# Tuning an antibody Fv against a Jannaschia Hpt domain

The starting design was an antibody Fv modelled against a helical face of an Hpt domain-containing protein from Jannaschia. Every structure and binding change described here was computed, and none was measured.

Target sequence: MIDTDRLAELESEIGAEDLGFIIAIYLEEADEMLARIDAGLSDEDHARALHFLRSGALNIGLRGVARASAELENSRDVSVPEETARLRTLLEESRVRLGTLLDAA

Starting design: VH: EVQLQQSGAELVRPGASVKLSCTASGFNIFVTVIHWVKQRPEQGLEWIGRIFLLLGFIEYDPSFQGKATITADTSSNTAYLELSSLTSEDTAVYYCTRARSPTEQYFDYWGQGTSVTVSS VL: DIQMTQSPASLSASVGETVTITCRASGNIDKNLAWYQQKQGKSPQLLVYNADNLADGVPSRFSGSGSGTQYSLKINSLQPEDFGSYYCQHYDYSSTYTFGGGTKLEVK

Co-folded model of the target and the binder:
């Protein structure tokens, strides 16, 4: 779900306050991107949206979101509502887990 | 020490394109928001757009959509501004600048500026 | 989007005078405002951040103030090196970035 080594690396580079803010920005933008996918995108823009979700998630240590986005990027065998529901669930679980980890620190 | 070193002056023809560079030292552009700002002769400052590589965000002021393309390369720690379909309205000094942090988006370091002159 | 109205557009003053430049925002910006100085032929330099915090190395004769929609930059006992242009800037990650129109401070 969460890459705690990656989070520690980022925190050492940018500080805890900025890390928390960056995570909040990613989660907000990811939700907006999922809304765009729900509204309908060209195949090209849909692939770009999934790439954005995967790349950002990897960079900030959201391992579960990154894996799901990568799987969907390679093969979208599910409907758009199923795709976005899966990603939203992972984003919510990640947000809850991050809240626990950042508060414990 | 923090520095932003911009590429040299450009003299270009109308209709051409130009790509300006901004190389950072003393900090990592991957985790920093880099902004571009335009200043025409004897005019004020106009925000062009920004890039935040960590999250993959690139944003433009609506008046620069289709005119400006912002990219960056982490391996060279360099941001780029490409201007297309140049006209006399694009004659200006172009600055790169960094936001102090993602939470405090004021510009604490500025490049020296690159003069672009569009003439026939 | 927040609009910034900076006044005056130009200002003439003598060395030793105290001057005040103002910026008005079209909505509450919660002190997310910076001031920049630009001397002729140079890049802008940060003077004040978060409305009232002086940047490192800025002389104490500069001060920022304000809250809500109205902000000011004050320069006490003007020095020869203070002439140039001044810009306010509202900053917020989730909105567009807006500079005030600038104030050209000239020697009288």
């Amino acid at each position: 779900m969460i890459d705690t080594d990656r989070l520690a690396e980022l925190e050492s580079e940018i500080g805890a306050e900025d890390l928390g803010f960056i995570i909040a920005i990613y989660l907000e933008e990811a939700d907006e991107m999922l809304a765009r996918i729900d509204a309908g995108l060209s195949d090209e823009d849909h692939a770009r949206a999934l790439h954005f979700l995967r790349s950002g998630a990897l960079n900030i240590g959201l391992r579960g979101v990154a894996r799901a986005s990568a799987e969907l990027e390679n093969s979208r065998d599910v409907s758009v509502p199923e795709e976005t529901a899966r990603l939203r669930t992972l984003l919510e679980e990640s947000r809850v887990r991050l809240g626990t980890l950042l508060d414990a620190a | 020490e923090v520095q932003l070193q911009q590429s040299g002056a450009e003299l270009v023809r109308p209709g051409a394109s130009v790509k300006l560079s901004c190389t950072a030292s003393g900090f990592n552009i991957f985790v920093t928001v880099i902004h571009w700002v335009k200043q025409r002769p004897e005019q004020g400052l106009e925000w062009i757009g920004r890039i935040f590589l960590l999250l993959g965000f690139i944003e433009y002021d609506p008046s620069f959509q289709g005119k400006a393309t912002i990219t960056a390369d982490t391996s060279s720690n360099t941001a780029y501004l490409e201007l297309s379909s140049l006209t006399s309205e694009d004659t200006a000094v172009y600055y790169c600048t960094r936001a102090r942090s993602p939470t405090e988006q004021y510009f604490d370091y500025w490049g020296q500026g690159t003069s672009v002159t569009v003439s026939s | 989007d927040i609009q910034m109205t900076q006044s005056p557009a130009s200002l003439s003053a003598s060395v030793g005078e105290t001057v005040t430049i103002t910026c008005r925002a079209s909505g509450n910006i919660d002190k997310n405002l910076a001031w920049y100085q630009q001397k002729q032929g140079k890049s802008p330099q940060l003077l004040v951040y978060n409305a009232d915090n002086l940047a490192d190395g800025v002389p104490s004769r500069f001060s920022g103030s304000g809250s809500g929609t109205q902000y000011s930059l004050k320069i006490n006992s003007l020095q020869p090196e203070d002439f140039g242009s001044y810009y306010c800037q509202h900053y917020d990650y989730s909105s567009t970035y807006t500079f005030g129109g600038g104030t050209k401070l000239e020697v009288k």

Numbering runs sequentially along each chain, and antibody residues are marked VH or VL.

In CDR-H2, VH F52, L54, L55 and F57 covered a patch formed by target I22, I25, Y26, E29 and N59. VH P102 and T103 in CDR-H3 lay around target D18 and F21, while VL Y93 in CDR-L3 met target F21 and I25. CDR-H1 reached target E13, I14 and N59.

## 1. VH L54->T

Predicted affinity was lower with VH L54->T. The leucine had rested against target I22 and N59, with a backbone hydrogen bond to N59. The threonine candidate could not be placed reliably, although its shorter, more polar side chain would plausibly fill that space less well.

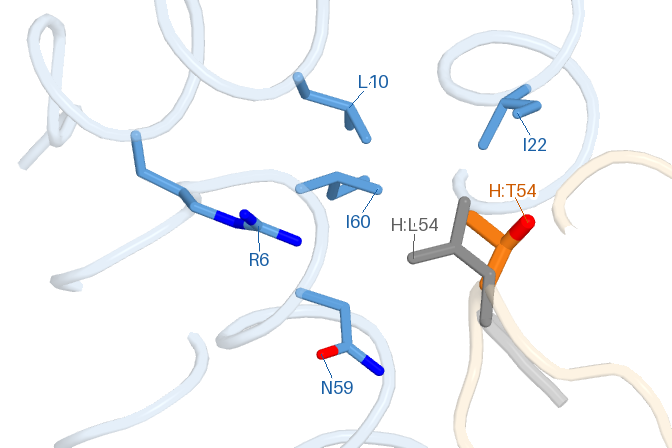
VH L54->T near target I22 and N59, with the old side chain gray, the new one orange and target residues blue. The close-ups each come from a single predicted structure, whose polar contacts are dashed; some don't hold up in repeat predictions, and the text doesn't count them.

## 2. VH V31->K

The CDR-H1 substitution VH V31->K left predicted affinity about unchanged. Lysine kept valine's contacts with target E13 and I14 and added a salt bridge to E13. However, VH N28 lost its hydrogen bond to that glutamate, so one polar interaction may simply have replaced another. Valine stayed.

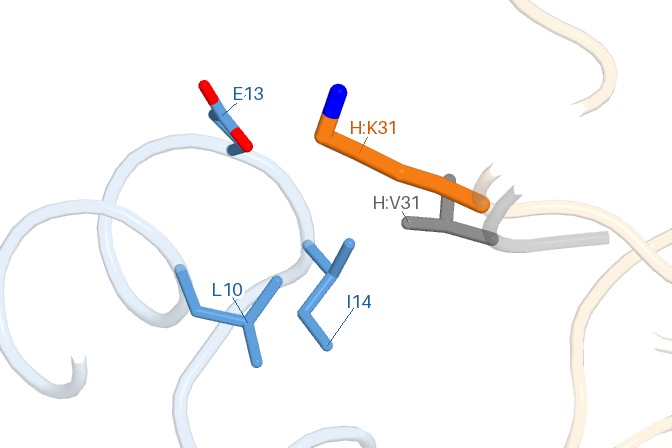
VH V31->K beside target L10, E13 and I14.

## 3. VH L54->F

VH L54->F came out far behind the starting design in the prediction. No dependable pose showed what became of leucine's contacts with target I22 and N59. Because phenylalanine is also hydrophobic, the result suggests that size and shape mattered here.

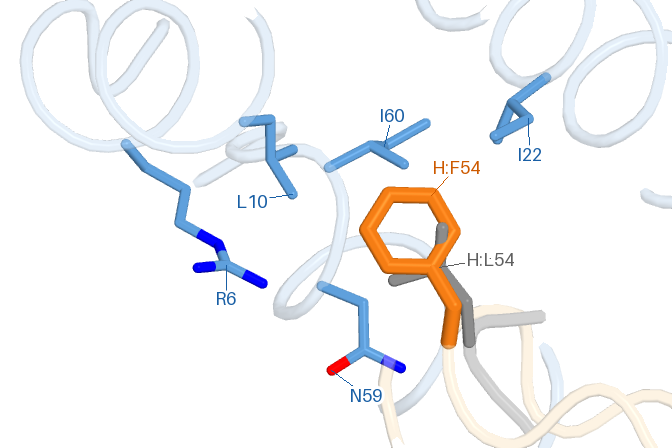
VH L54->F among target L10, I22, N59 and I60.

## 4. VH L54->R

The candidate carrying VH L54->R underperformed badly in silico. Its placement was uncertain, but a long, charged side chain would be expected to suit target I22 poorly compared with leucine.

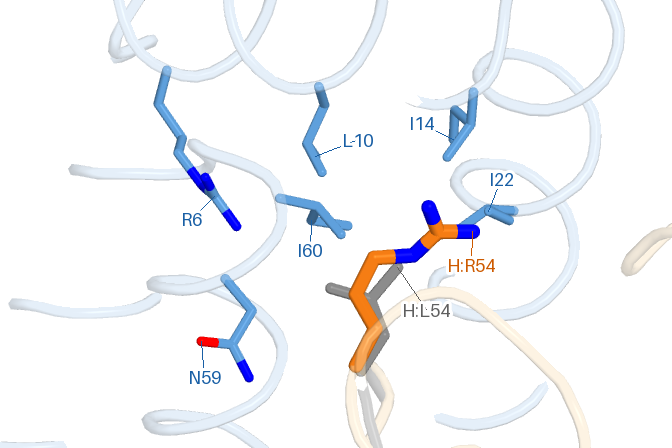
VH L54->R laid onto the earlier design's pose, near target R6, I22 and N59.

## 5. VH L54->K

With VH L54->K, predicted affinity was much lower. Again no trustworthy pose emerged. Partly burying a charge means stripping water from it, a possible cost where leucine had lain against target I22.

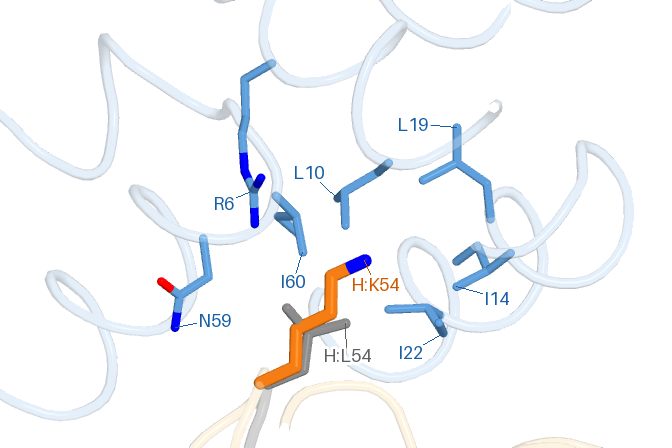
VH L54->K superimposed on the earlier design's pose, near target L19, I22 and N59.

## 6. VH V31->I

VH V31->I finished roughly level with the starting design in the prediction and was not kept. Isoleucine still touched target I14 but no longer E13, and the hydrogen bond from VH N28 to target E13 disappeared. Those contacts may therefore have contributed little.

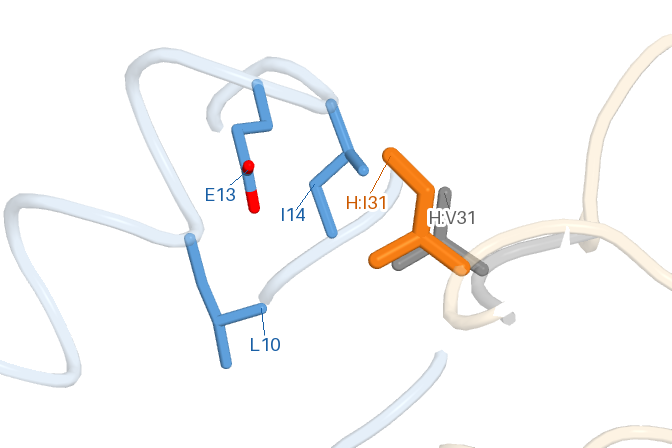
VH V31->I beside target L10, E13 and I14.

## 7. VH N28->Y and VH L54->F

Combining VH N28->Y with VH L54->F gave far lower predicted affinity. The original residues had hydrogen-bonded to target E13 and N59, respectively, and the new contacts could not be established. VH L54->F had already done comparable harm alone, leaving the tyrosine's effect unknown.

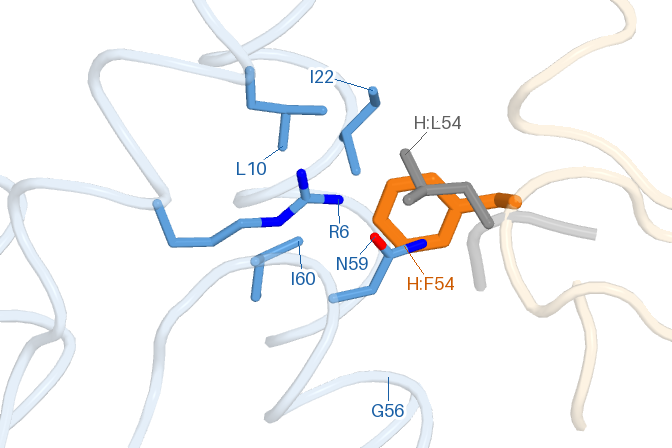
VH L54->F, one of the two substitutions, near target I22, G56 and N59.

## 8. VH T103->S

In CDR-H3, VH T103->S outperformed the starting design in silico. Both residues hydrogen-bonded to target D18 and leaned on target F21, so the contacts did not explain the gain. Serine lacks threonine's branching methyl group, which may have let the loop settle more comfortably. This candidate became the best design so far.

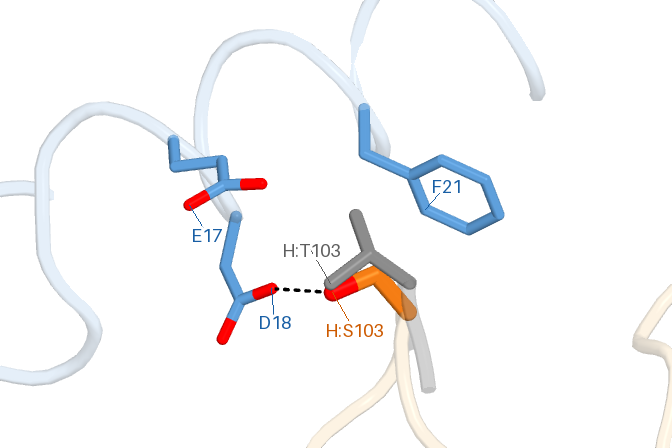
VH T103->S next to target E17, D18 and F21.

## 9. VH L53->F and VH L55->A

The pair VH L53->F and VH L55->A fell far behind the best design so far in the prediction. VH L53 had only grazed target N59, whereas VH L55 had nestled against target I22, I25 and Y26. Trimming that leucine to alanine is a plausible cause, but the pose was unreliable and neither substitution was tested alone.

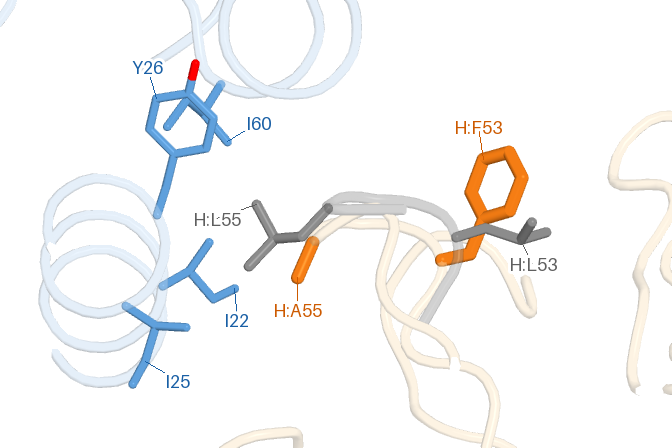
VH L55->A and VH L53->F laid onto the earlier design's pose, with target I22, I25, Y26 and I60.

## 10. VL S94->R

Predicted affinity was higher with VL S94->R in CDR-L3. Serine had made no consistent contact, while arginine lay along target I25 and formed a salt bridge with target E28. Its hydrocarbon stem and charged tip apparently suited a hydrophobic patch bordered by an acid. It joined VH S103 in the best design so far.

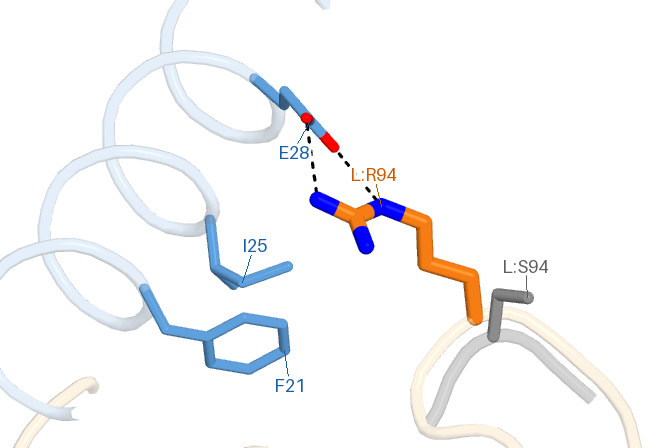
VL S94->R with target F21, I25 and E28.

## 11. VH S103->Q

VH S103->Q made little difference to predicted affinity. Glutamine kept the contact with target F21 but lost the hydrogen bond to target D18, and VL R94 slipped off target I25. The contacts did not reveal why these losses were tolerated, though glutamine, like serine, has no branch next to the backbone. Serine was retained.

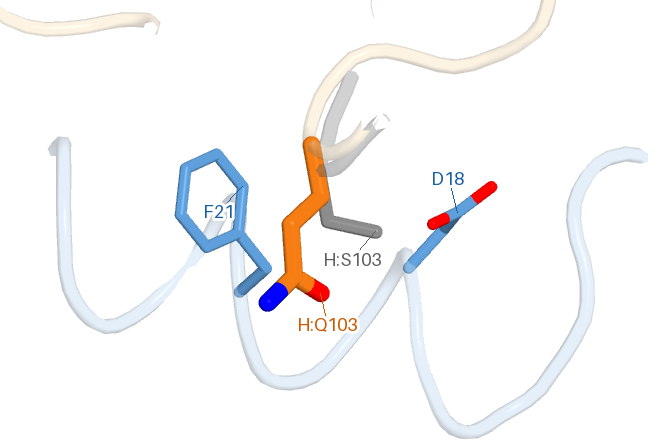
VH S103->Q next to target D18 and F21.

## 12. VH F52->L and VH F57->S

Together, VH F52->L and VH F57->S came out ahead in the prediction. VH L52 preserved the contact with target I22. At VH position 57, a ring lying against target I25, E29 and F52 gave way to a hydroxyl that hydrogen-bonded to E29. A small polar group may suit that glutamate better, but the gain cannot be assigned to either substitution alone. Both were carried into the best design so far.

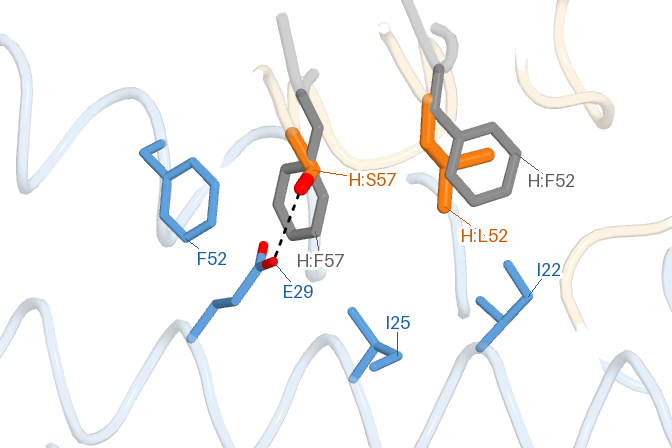
VH F57->S and VH F52->L with target I22, I25, E29 and F52.

## 13. VL Y93->R

The VL Y93->R candidate underperformed in silico. Tyrosine had spanned target F21 and I25, but arginine reached only F21. VL R94 also lost target I25, and VH N28 lost its hydrogen bond to target E13. The aromatic ring probably covered this hydrophobic stretch of helix better than a flexible, charged chain.

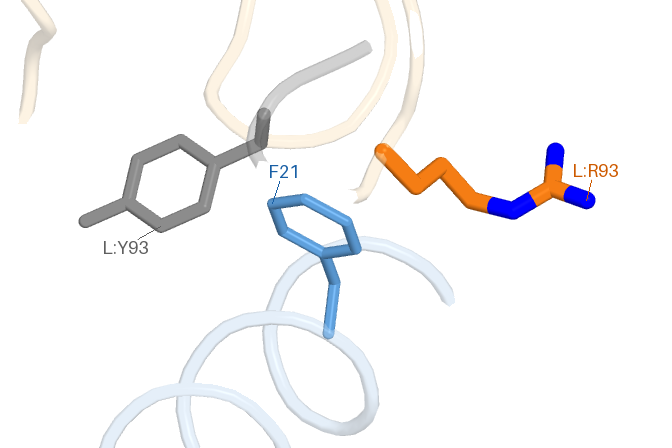
VL Y93->R beside target F21, with the old binder laid onto the new pose.

## 14. VH S101->K and VL Y93->Q

Pairing VH S101->K with VL Y93->Q lowered predicted affinity sharply. The CDR-H3 lysine pressed against target D18, which serine had only brushed, while glutamine kept target F21 but lost I25. Elsewhere, VH R50 gained a salt bridge to target E29, and VH N28 lost its bond to target E13. Uncovering target I25 echoed the previous candidate, although either substitution could have contributed.

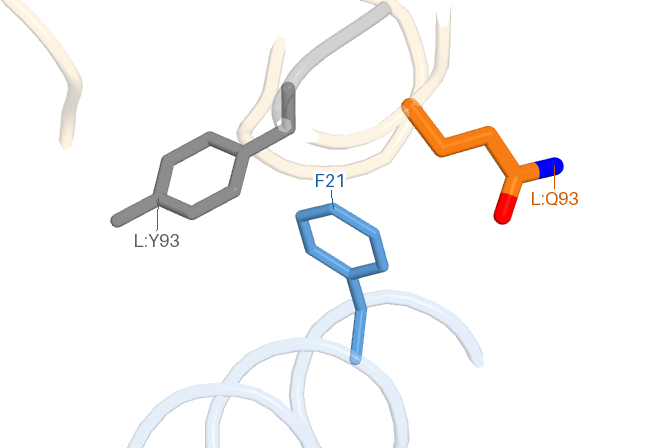
VL Y93->Q beside target F21, with the old binder superimposed on the new pose.

## 15. VH S57->T

VH S57->T trailed the best design so far in the prediction. Threonine touched target E29 and F52 but lacked serine's hydrogen bond to E29, and VH E104 came close to the similarly negative target E17. The lost bond and the charge repulsion may both have counted against it.

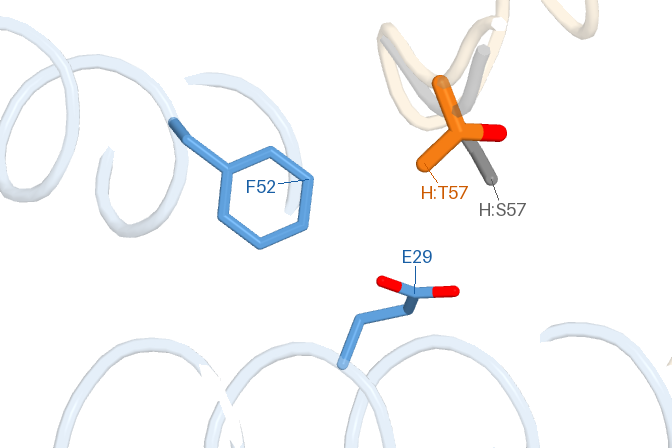
VH S57->T with target E29 and F52.

## 16. VH L54->Y

For VH L54->Y, predicted affinity was far lower. Tyrosine retained leucine's contacts with target L10, I22 and N59, including the backbone hydrogen bond. It also reached target I60 and hydrogen-bonded to target R6 and the N59 backbone.

The losses lay elsewhere: VH N28 and V31 both let go of target E13, and VH S103 lost a backbone hydrogen bond to target D18. The larger ring may have gained its local contacts by unsettling the other loops.

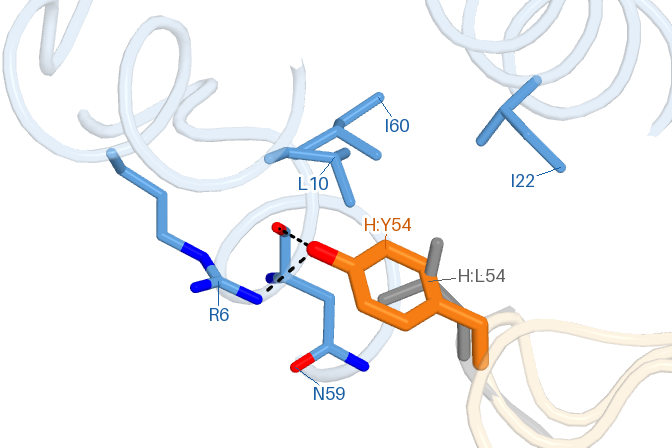
VH L54->Y among target R6, L10, I22, N59 and I60.

## 17. VH F30->P and VH S101->V

A candidate with VH F30->P and VH S101->V came out behind in the prediction. Proline gave up the CDR-H1 phenylalanine's contact with target N59, valine sat more fully against target D18 than serine had, and VH L52 lost target I22. The losses may have outweighed the added contact, but the substitutions' separate effects remained unresolved.

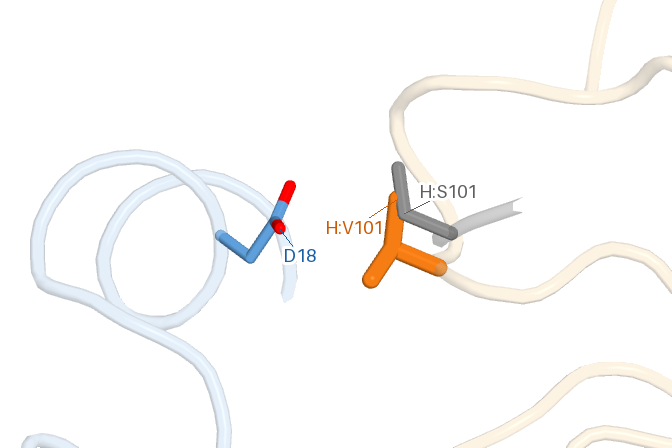
VH S101->V next to target D18.

## The final design

The best design overall was candidate 12, carrying VH F52->L, VH F57->S, VH T103->S and VL S94->R. Its predicted affinity was far higher than the starting design's, and its interface was modelled with confidence.

Final design: VH: EVQLQQSGAELVRPGASVKLSCTASGFNIFVTVIHWVKQRPEQGLEWIGRILLLLGSIEYDPSFQGKATITADTSSNTAYLELSSLTSEDTAVYYCTRARSPSEQYFDYWGQGTSVTVSS VL: DIQMTQSPASLSASVGETVTITCRASGNIDKNLAWYQQKQGKSPQLLVYNADNLADGVPSRFSGSGSGTQYSLKINSLQPEDFGSYYCQHYDYRSTYTFGGGTKLEVK

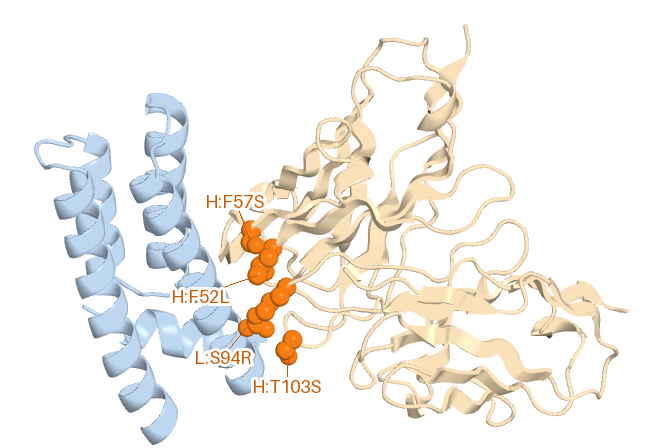
The final complex, with the target pale blue, the binder pale orange and side chains that differ from the start as orange spheres.

## What this target wants from a binder

The predictions favored hydrophobic cover for target F21, I22, I25 and Y26, supplied by VH L52, L54, L55 and P102 and the ring of VL Y93. Leucine at VH position 54 beat every alternative tried.

Around that core, they favored polar partners for the target's acids: arginine at VL position 94 for E28, and serines at VH positions 103 and 57 for D18 and E29. Serine outperformed threonine in silico at both sites, though glutamine did about as well as serine at 103. VH position 31 tolerated lysine or isoleucine without benefit.

The predictions argued against aromatic, charged or small polar residues at VH position 54, and against exchanging VL Y93 for a flexible polar chain. VH L55 and F30 also seemed worth keeping, on the weaker evidence of paired substitutions. An added salt bridge or hydrogen bond did not by itself ensure higher predicted affinity, particularly when contacts elsewhere gave way.